Mutating a minibinder against the UPF0102 protein AUR63_03510

Target, the Chromatiales UPF0102 protein AUR63_03510: MRRWWPVRRRPDPEPTDRRERGQQAEALALAHLERAGLTRLETNARAGRGEIDLILRDGDTLVFVEVRARKGGALVSAAESLSTRKCAKVRETAERLIARRPEWQALYCRFDVVAVTLAANRTPEIQWLPDAF

Starting binder, 70 residues: MERLIRAIVNGFGTDAVFHALLRANSPEEIRRIFAEALRRLDPDSPEGRRAERLYRRFEFHDRLQQALAA

Modelled complex:
């Protein structure tokens, strides 16, 4: 049935798929860190009730990485902070993982953040924040 | 001011400073270095944030070594 004038419709909002964005962000972060010379050890490592997104090695240092996926056209400023509770949980999880792995126990430890900004039709933007927490 | 405190204040390579601190001193002397640096620095400055990050790395490492020695 047609009207005198065209019916105007707003486009449906794009579905938000947080899981797919998170998986994509983790893959991009891993590739970025490997290009920088770090060696992948584990992904999505779990201990107790905690999980660490990426674990890599940089010489004599274990690098525990929290990956943050974002929608948008610009990276968030370097002043963005993780919650204190999340940081403590990541450190606790890392401690549990190291306790079970003798080959890790002689290494230094560092906690990094990688923020990945994903946008349709644009190259993903990556911000690597060493020693973030 | 000692060389390590000055390096922290001036932002010389974070990894190099951290490794030197772990090699050079007892845990108690390293704690004193961080206490002095954190007292001197504005916590919202880049230097203060660097000192805080280095201190967190040291505390994690020290706690881990104590747990492994037990």
């Amino acid at each position: 049935m047609r009207r005198w004038w065209p019916v105007r419709r707003r486009p449906d909002p794009e579905p938000t798929d947080r899981r797919e964005r998170g998986q994509q962000a983790e893959a991009l972060a891993l590739a970025h860190l490997e290009r920088a010379g770090l060696t992948r050890l584990e992904t999505n490592a779990r201990a107790g009730r905690g999980e660490i997104d990426l674990i890599l090695r940089d010489g004599d240092t274990l690098v525990f990485v929290e990956v943050r996926a974002r929608k948008g056209g610009a990276l968030v400023s370097a002043a963005e902070s993780l919650s204190t509770r999340k940081c403590a949980k990541v450190r606790e999880t890392a401690e549990r993982l190291i306790a079970r792995r003798p080959e890790w126990q002689a290494l230094y430890c560092r906690f990094d953040v990688v923020a990945v900004t994903l946008a349709a039709n644009r190259t993903p933007e990556i911000q690597w924040l060493p020693d973030a927490f | 001011m000692e060389r390590l405190i000055r390096a922290i204040v001036n932002g010389f390579g974070t990894d190099a400073v951290f490794h030197a601190l772990l090699r050079a001193n007892s845990p108690e002397e390293i704690r004193r270095i961080f206490a002095e640096a954190l007292r001197r620095l504005d916590p919202d400055s880049p230097e203060g944030r660097r000192a805080e990050r280095l201190y967190r790395r040291f505390e994690f490492h020290d706690r881990l070594q104590q747990a492994l020695a037990a």

The site spans a target helix (Arg91, Glu95, Ile98), nearby Gln105, a strand from Tyr108 to Phe111, and loops around Asp60 and Asp131. Binder helix 2 meets target Tyr108 and Arg110, while binder helix 4 reaches across the site from Asp131 to Gln105. All structures and binding effects here are computed, and experiments might disagree. Each round mutates the best design so far, called the parent.

Round 1. D62N neutralizes binder Asp62, a helix 4 residue with no steady target contact. Predicted affinity is higher, and the variant becomes the parent. Asn62 also stays off the target. Binder His19 gains a hydrogen bond to target Asp60, while binder Arg53 loses its hold on the Asp131 backbone and Ala132, and binder Phe60 leaves Ile98. These mixed changes do not clearly explain the gain.

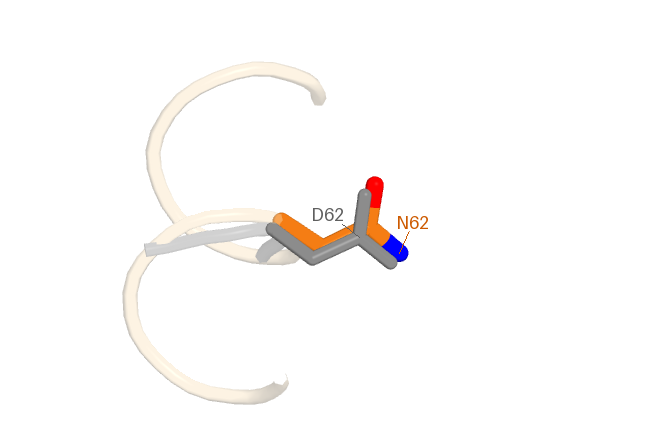
D62N, with the old side chain gray and the new one orange; target residues, blue in close-ups, are too distant to appear here. Each close-up shows one of several predicted models, with close polar atoms joined by dashes; only those that persist from model to model count as bonds in the text.

Round 2. R6E+L38G+Q65R changes binder Arg6 (helix 1) and Leu38 (helix 3), both off the interface, and Gln65 (helix 4), which grazes target Gln105. The variant scores below the parent. Arg65 hydrogen-bonds to the Gln105 backbone, and binder Arg53 and Arg57 also gain backbone bonds, but binder His19 loses its bond to Asp60. Glycine may weaken helix 3, though its effect is not isolated.

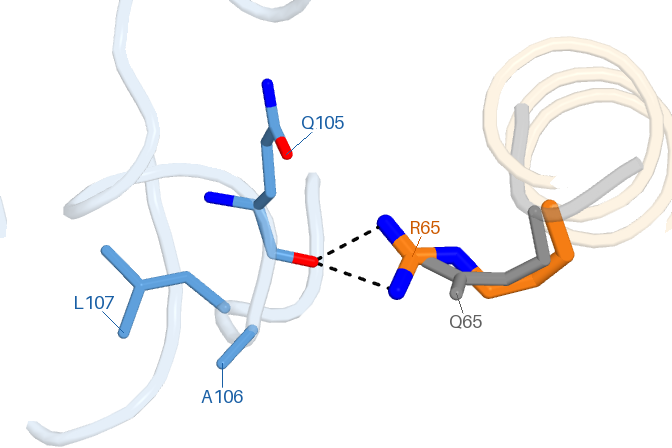
Q65R with target Gln105, Ala106 and Leu107.

Round 3. I8V+Q65R shortens binder Ile8, which has no target contact from helix 1, and again replaces the lightly touching Gln65. The predicted loss is large. Arg65 bonds to the backbones of target Gln105 and Leu107, and binder His19 trades target Asp60 for Thr61. That trade or looser packing within the binder could outweigh the added hydrogen bonds.

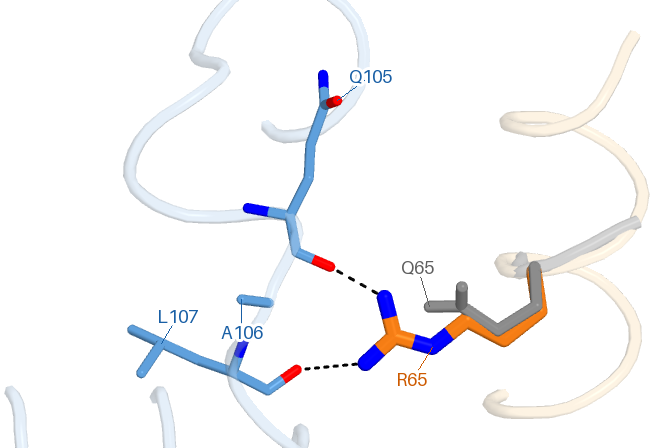
Q65R beside target Gln105, Ala106 and Leu107.

Round 4. V9I+L38G+Q65R alters binder Val9 (helix 1) and Leu38, neither touching the target, along with Gln65 at the edge of target Gln105. The variant comes out far behind in the prediction. It cannot be placed reliably, so no new contacts can be read. A flexible glycine in helix 3 is again one possible cause.

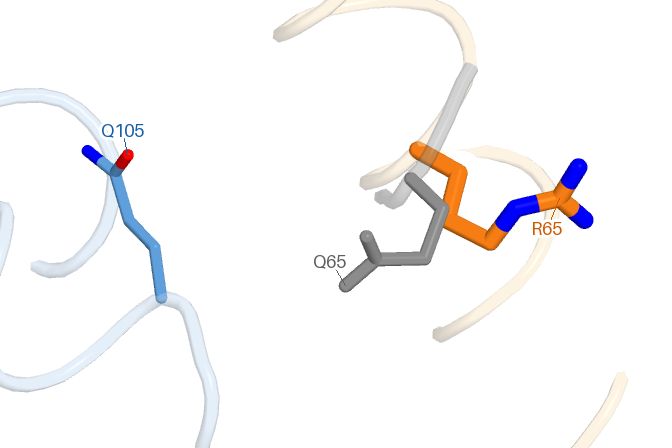
Q65R with target Gln105.

Round 5. R63P replaces binder Arg63, which forms a salt bridge from helix 4 to target Glu95. Predicted binding is sharply reduced, and the model settles on no dependable pose. Proline cannot make the bridge and lacks the backbone NH that a helix uses, so it probably also distorts the main contact helix.

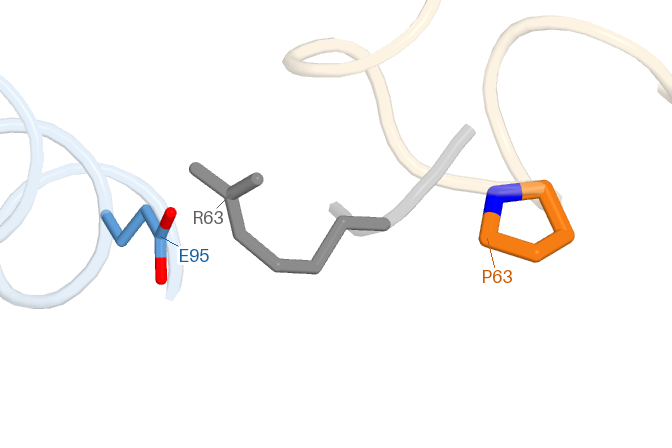
R63P overlaid on the parent's pose, with target Glu95.

Round 6. R63E reverses the charge of the same binder arginine, the partner of target Glu95. Predicted affinity is lower. Glu63 sits close to Glu95, so attraction likely gives way to repulsion. The loss is smaller than with proline, consistent with glutamate sacrificing the bridge but preserving the helix.

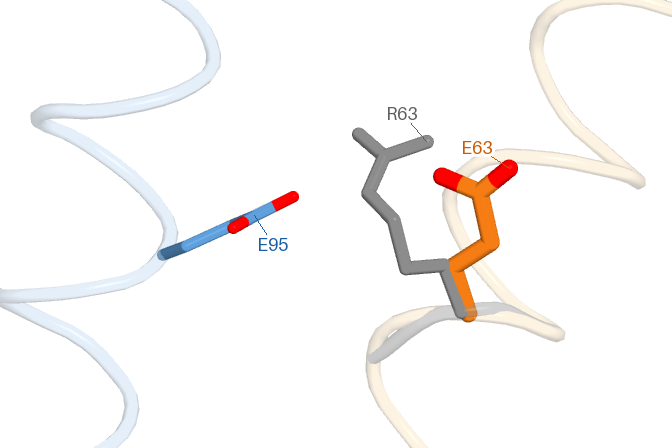
R63E with target Glu95.

Round 7. R57L+F60H+L64M changes the contact face of binder helix 4. Arg57 lies against target Arg110 and salt-bridges to Asp131, Phe60 nestles among target Arg91, Glu95, Cys109 and Phe111, and Leu64 meets target Ile98. The variant scores far below the parent, and its placement is uncertain. Losing a charge pair and putting a more polar ring in the Phe60 pocket may both contribute.

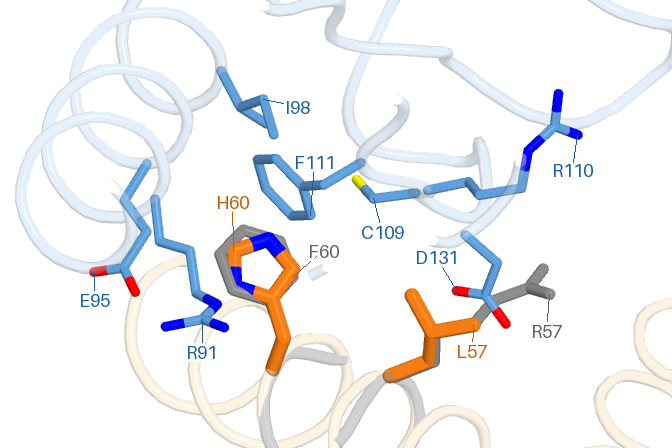
F60H and R57L overlaid on the parent's pose, with target residues including Arg91, Glu95, Arg110, Phe111 and Asp131.

Round 8. L54F+L68A enlarges binder Leu54, which just brushes target Asp131, and trims Leu68, which rests on target Gln105 near the end of helix 4. A large predicted loss follows, with no trustworthy pose to inspect. Crowding at position 54 and lost packing at position 68 are both plausible.

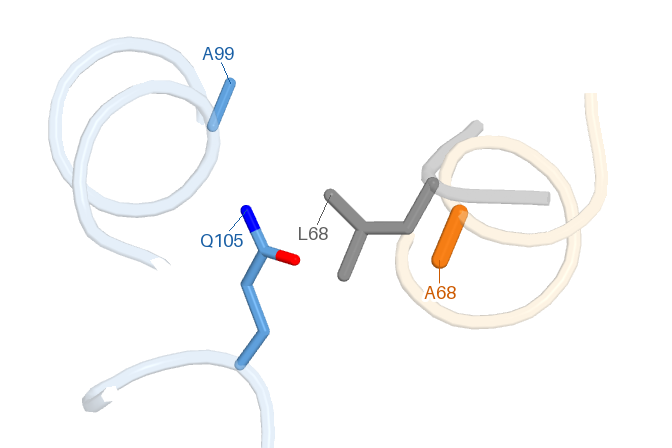
L68A with target Ala99 and Gln105.

Round 9. L21F+E52Y puts aromatic rings in place of binder Leu21 (helix 2) and Glu52 (helix 4), neither in steady contact with the target. The variant comes out ahead in the prediction, and both mutations are carried forward. Neither ring engages the target, so direct contacts do not explain the result. Better packing within the binder is a possibility.

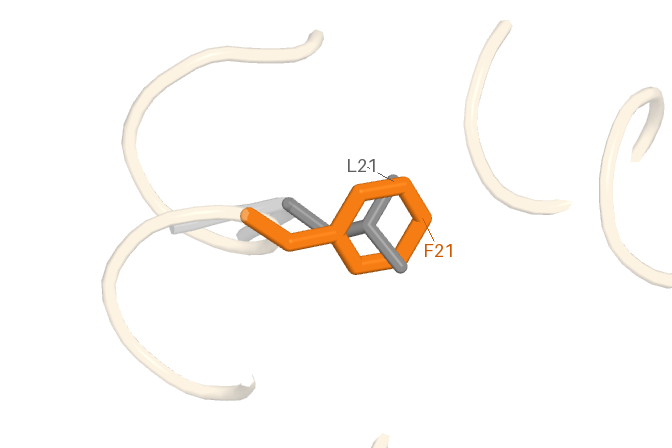
L21F, with no target residue near enough to draw.

Round 10. A16R+Q65R replaces binder Ala16, a helix 2 residue without a target partner, and Gln65, which in this parent hydrogen-bonds to the target Gln105 backbone. Predicted binding is reduced. Neither arginine makes a lasting contact, and binder His19 no longer rests against target Asp60. Those losses may account for the drop. Q65R has now appeared repeatedly in losing variants, though never alone.

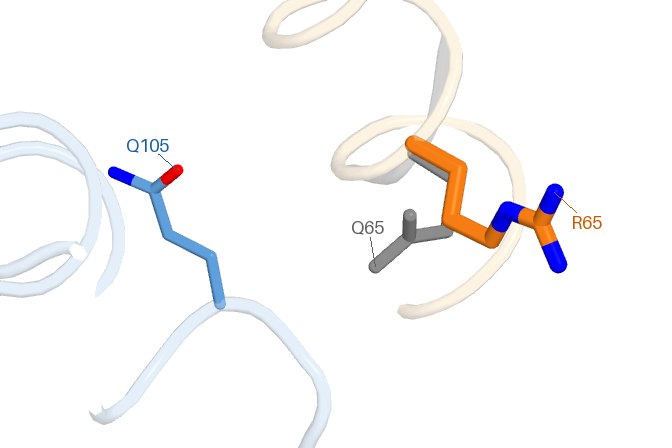
Q65R alongside target Gln105.

Round 11. H19S+F60W shrinks binder His19, which hydrogen-bonds to target Asp60 and lies against Thr61 and Tyr108, and enlarges binder Phe60 in its pocket. Predicted affinity is much lower. Ser19 scarcely reaches Thr61 and Tyr108, while Trp60 keeps target Arg91, Cys109 and Phe111 but loses Glu95. Binder Asp15 also loses a hydrogen bond to Thr61. Serine may be too short, tryptophan a poor fit, or both.

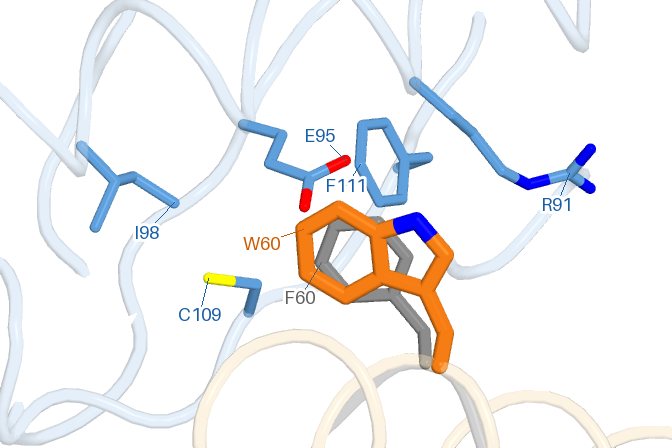
F60W with target Arg91, Glu95, Ile98, Cys109 and Phe111.

Round 12. E59Q removes the charge of binder Glu59, a helix 4 residue that does not engage the target. Predicted binding is essentially unchanged, and the parent stays. Gln59 finds no partner either, suggesting that this charge matters little.

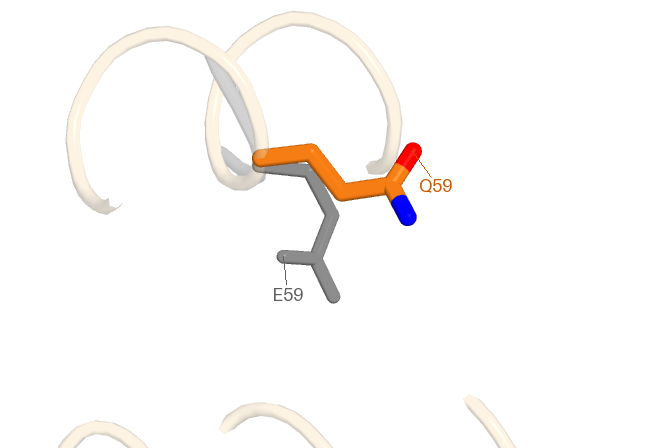
E59Q, with no target residue in drawing range.

Round 13. L54A+Q65M+L68I changes binder Leu54, which grazes target Asp131, and the pair holding target Gln105: Gln65 by a bond to its backbone, Leu68 by packing. The variant scores far below the parent. Ala54 is out of contact and Met65 only brushes Gln105, although Ile68 still rests on it. Methionine's side chain cannot donate the hydrogen bond, which may be part of the cost.

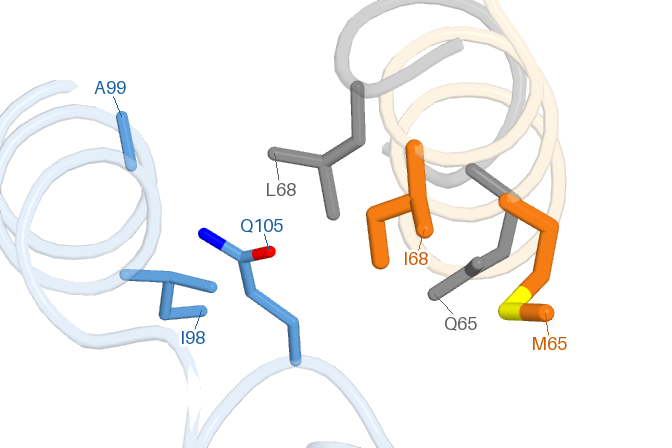
L68I and Q65M with target Ile98, Ala99 and Gln105.

Round 14. A7M+A20D+Y55N alters binder Ala7, Ala20 and Tyr55, in helices 1, 2 and 4, none with a steady target contact. The result is a predicted gain, and this variant becomes the parent. The new residues also stay off the target, but binder Arg56 gains a hydrogen bond to the target Asp131 backbone. A small adjustment of the helices could be responsible, and no single mutation can be credited.

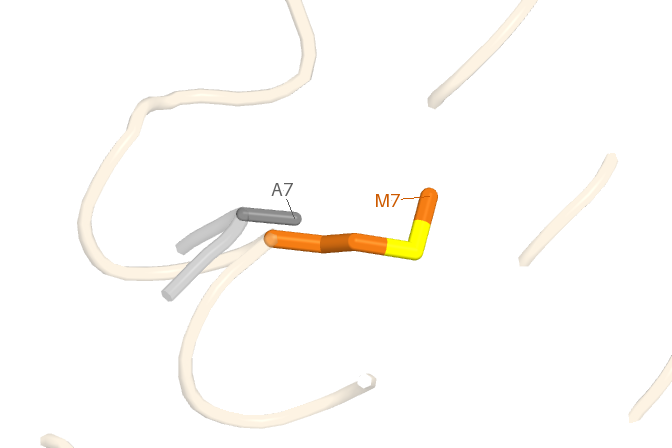
A7M, with no target residue close enough to show.

Round 15. H19R lengthens binder His19, which bonds to target Asp60 and fits against Asp60, Thr61 and Tyr108. Predicted binding is greatly reduced. Arg19 still touches Asp60 and Tyr108, but its hydrogen bond moves to Thr61. Binder Arg23 loses both its salt bridge to Asp60 and its bond to Tyr108. A second arginine one helical turn away may crowd or repel Arg23, even with an acidic partner nearby.

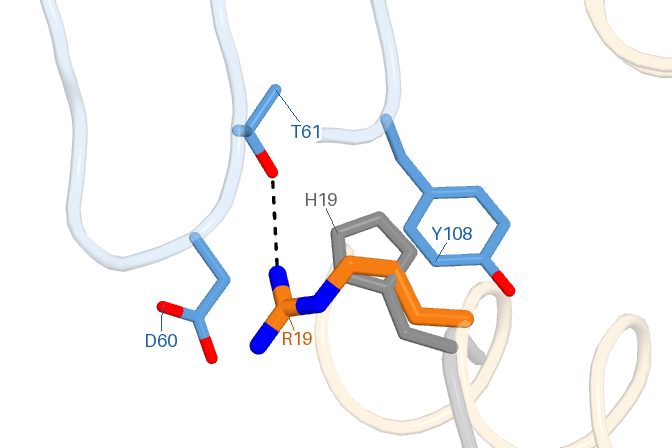
H19R with target Asp60, Thr61 and Tyr108.

Round 16. L4E+G13P changes binder Leu4 in helix 1 and Gly13 in the following loop, both without target contacts. The variant falls far behind in the prediction, and the pose shifts. Binder Met7 reaches target Tyr108, and binder Arg57 bridges to Asp131 but nears the like-charged Arg110. Binder Asp15 and His19 lose their polar links to target Thr61, Arg110 and Asp60. The new charge or a stiffer loop may displace helix 2.

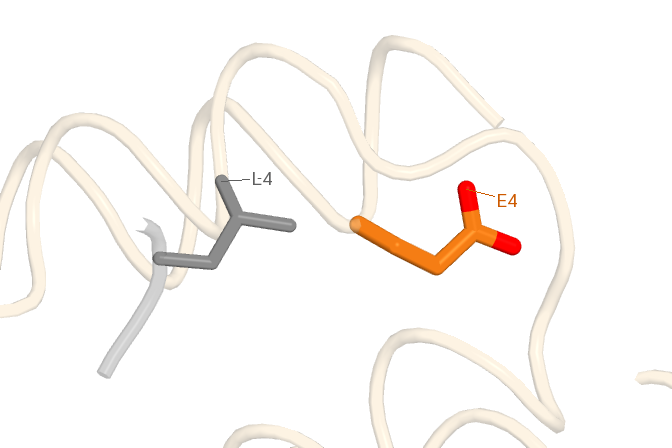
L4E, with the parent overlaid on the variant's pose and no target residue near enough to draw.

Round 17. L22D+F60L+H61R replaces binder Leu22 and His61, which both lean on target Tyr108, and the pocket residue Phe60. Predicted affinity is far lower, and no reliable complex emerges. Charged groups around the tyrosine ring and a smaller side chain in the pocket could each undermine nonpolar packing.

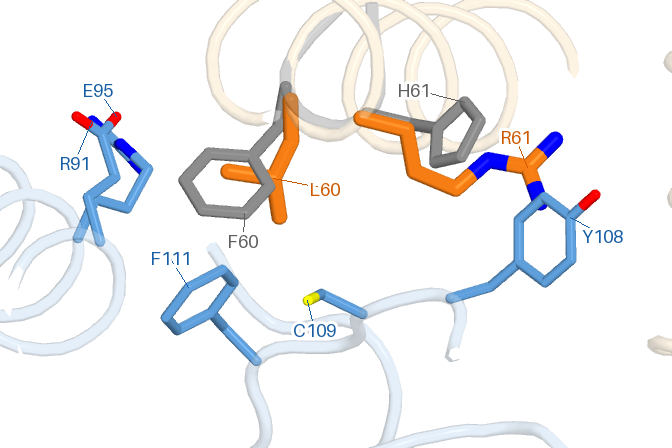
F60L and H61R overlaid on the parent's pose, with target Arg91, Glu95, Tyr108, Cys109 and Phe111.

Round 18. L22A+R56Q+F60V shortens binder Leu22 at target Tyr108, Phe60 in the pocket, and Arg56, which bonds to the target Asp131 backbone and lies against Phe133. The predicted loss is large, and the pose is too uncertain to interpret. Reducing contact surface in several places at once is a likely cause.

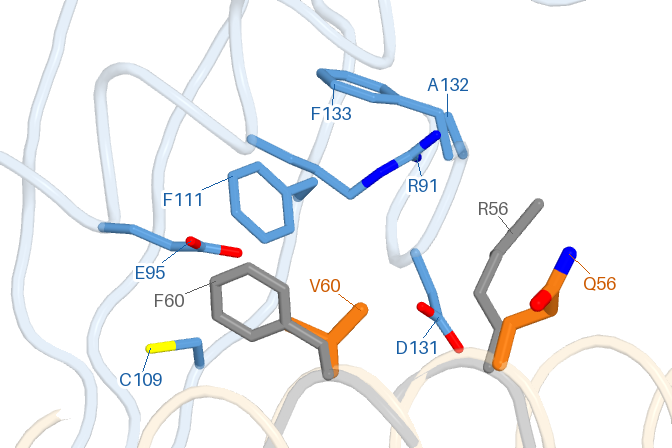
F60V and R56Q overlaid on the parent's pose, with target residues including Arg91, Phe111, Asp131 and Phe133.

Round 19. L68T puts a smaller, polar residue in place of binder Leu68, which rests against target Gln105. The variant scores far below the parent. Thr68 makes no steady contact, and binder Arg56 loses its bond to Asp131, although binder Arg53 and Arg57 gain bonds to the target backbone. Leucine's reach and helix-friendly shape probably matter, which also fits the losses of the combinations containing Ala68 or Ile68.

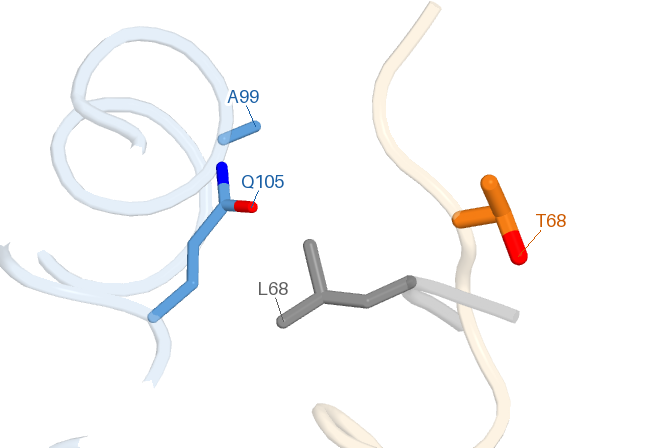
L68T with target Ala99 and Gln105.

The best design comes from round 14 and carries A7M+A20D+L21F+E52Y+Y55N+D62N. Its predicted affinity is far higher than that of the start, and its interface is modelled with confidence.

Final binder: MERLIRMIVNGFGTDAVFHDFLRANSPEEIRRIFAEALRRLDPDSPEGRRAYRLNRRFEFHNRLQQALAA

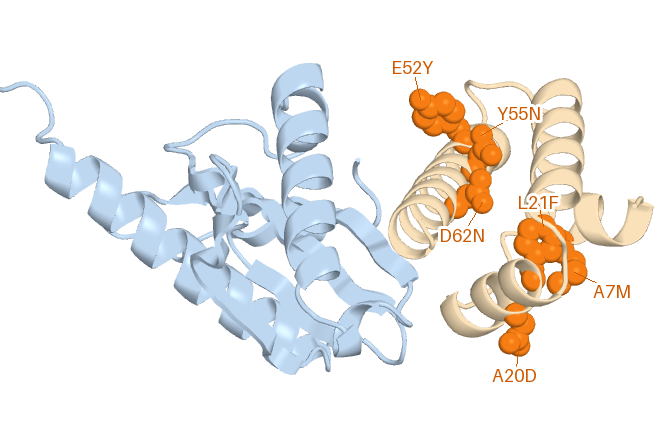
The final complex, with the target pale blue, the binder pale orange and side chains that differ from the start as orange spheres.

On binder helix 4, the predictions favor keeping Phe60 in the pocket formed by target Arg91, Glu95, Cys109 and Phe111, a positive Arg63 opposite Glu95, and nonpolar Leu64 against Glu95 and Ile98. Binder Gln65 and Leu68 supply a hydrogen bond and packing at target Gln105, while the long side chains of binder Arg53, Arg56 and Arg57 cover target Asp131, Phe133 and Arg110. On helix 2, the favored set is acidic Asp15 facing target Arg110 and Thr61, with His19 and Arg23 at target Asp60. Binder Leu22 and His61 complete the packing around target Tyr108.

Single mutations give the clearest support for binder His19, Arg63 and Leu68. Every replacement of Phe60 also accompanies a large predicted loss, but always alongside other changes. The predictions disfavor proline within the contact helix, an acid facing target Glu95, arginine at binder position 19 and shortened packing residues. Extra hydrogen bonds to the target backbone often appear in losing variants, so they are a poor guide alone. All the predicted gains come from positions without steady target contacts, although such positions are not automatically safe, as the losing combinations with Gly38 or with Glu4 and Pro13 suggest.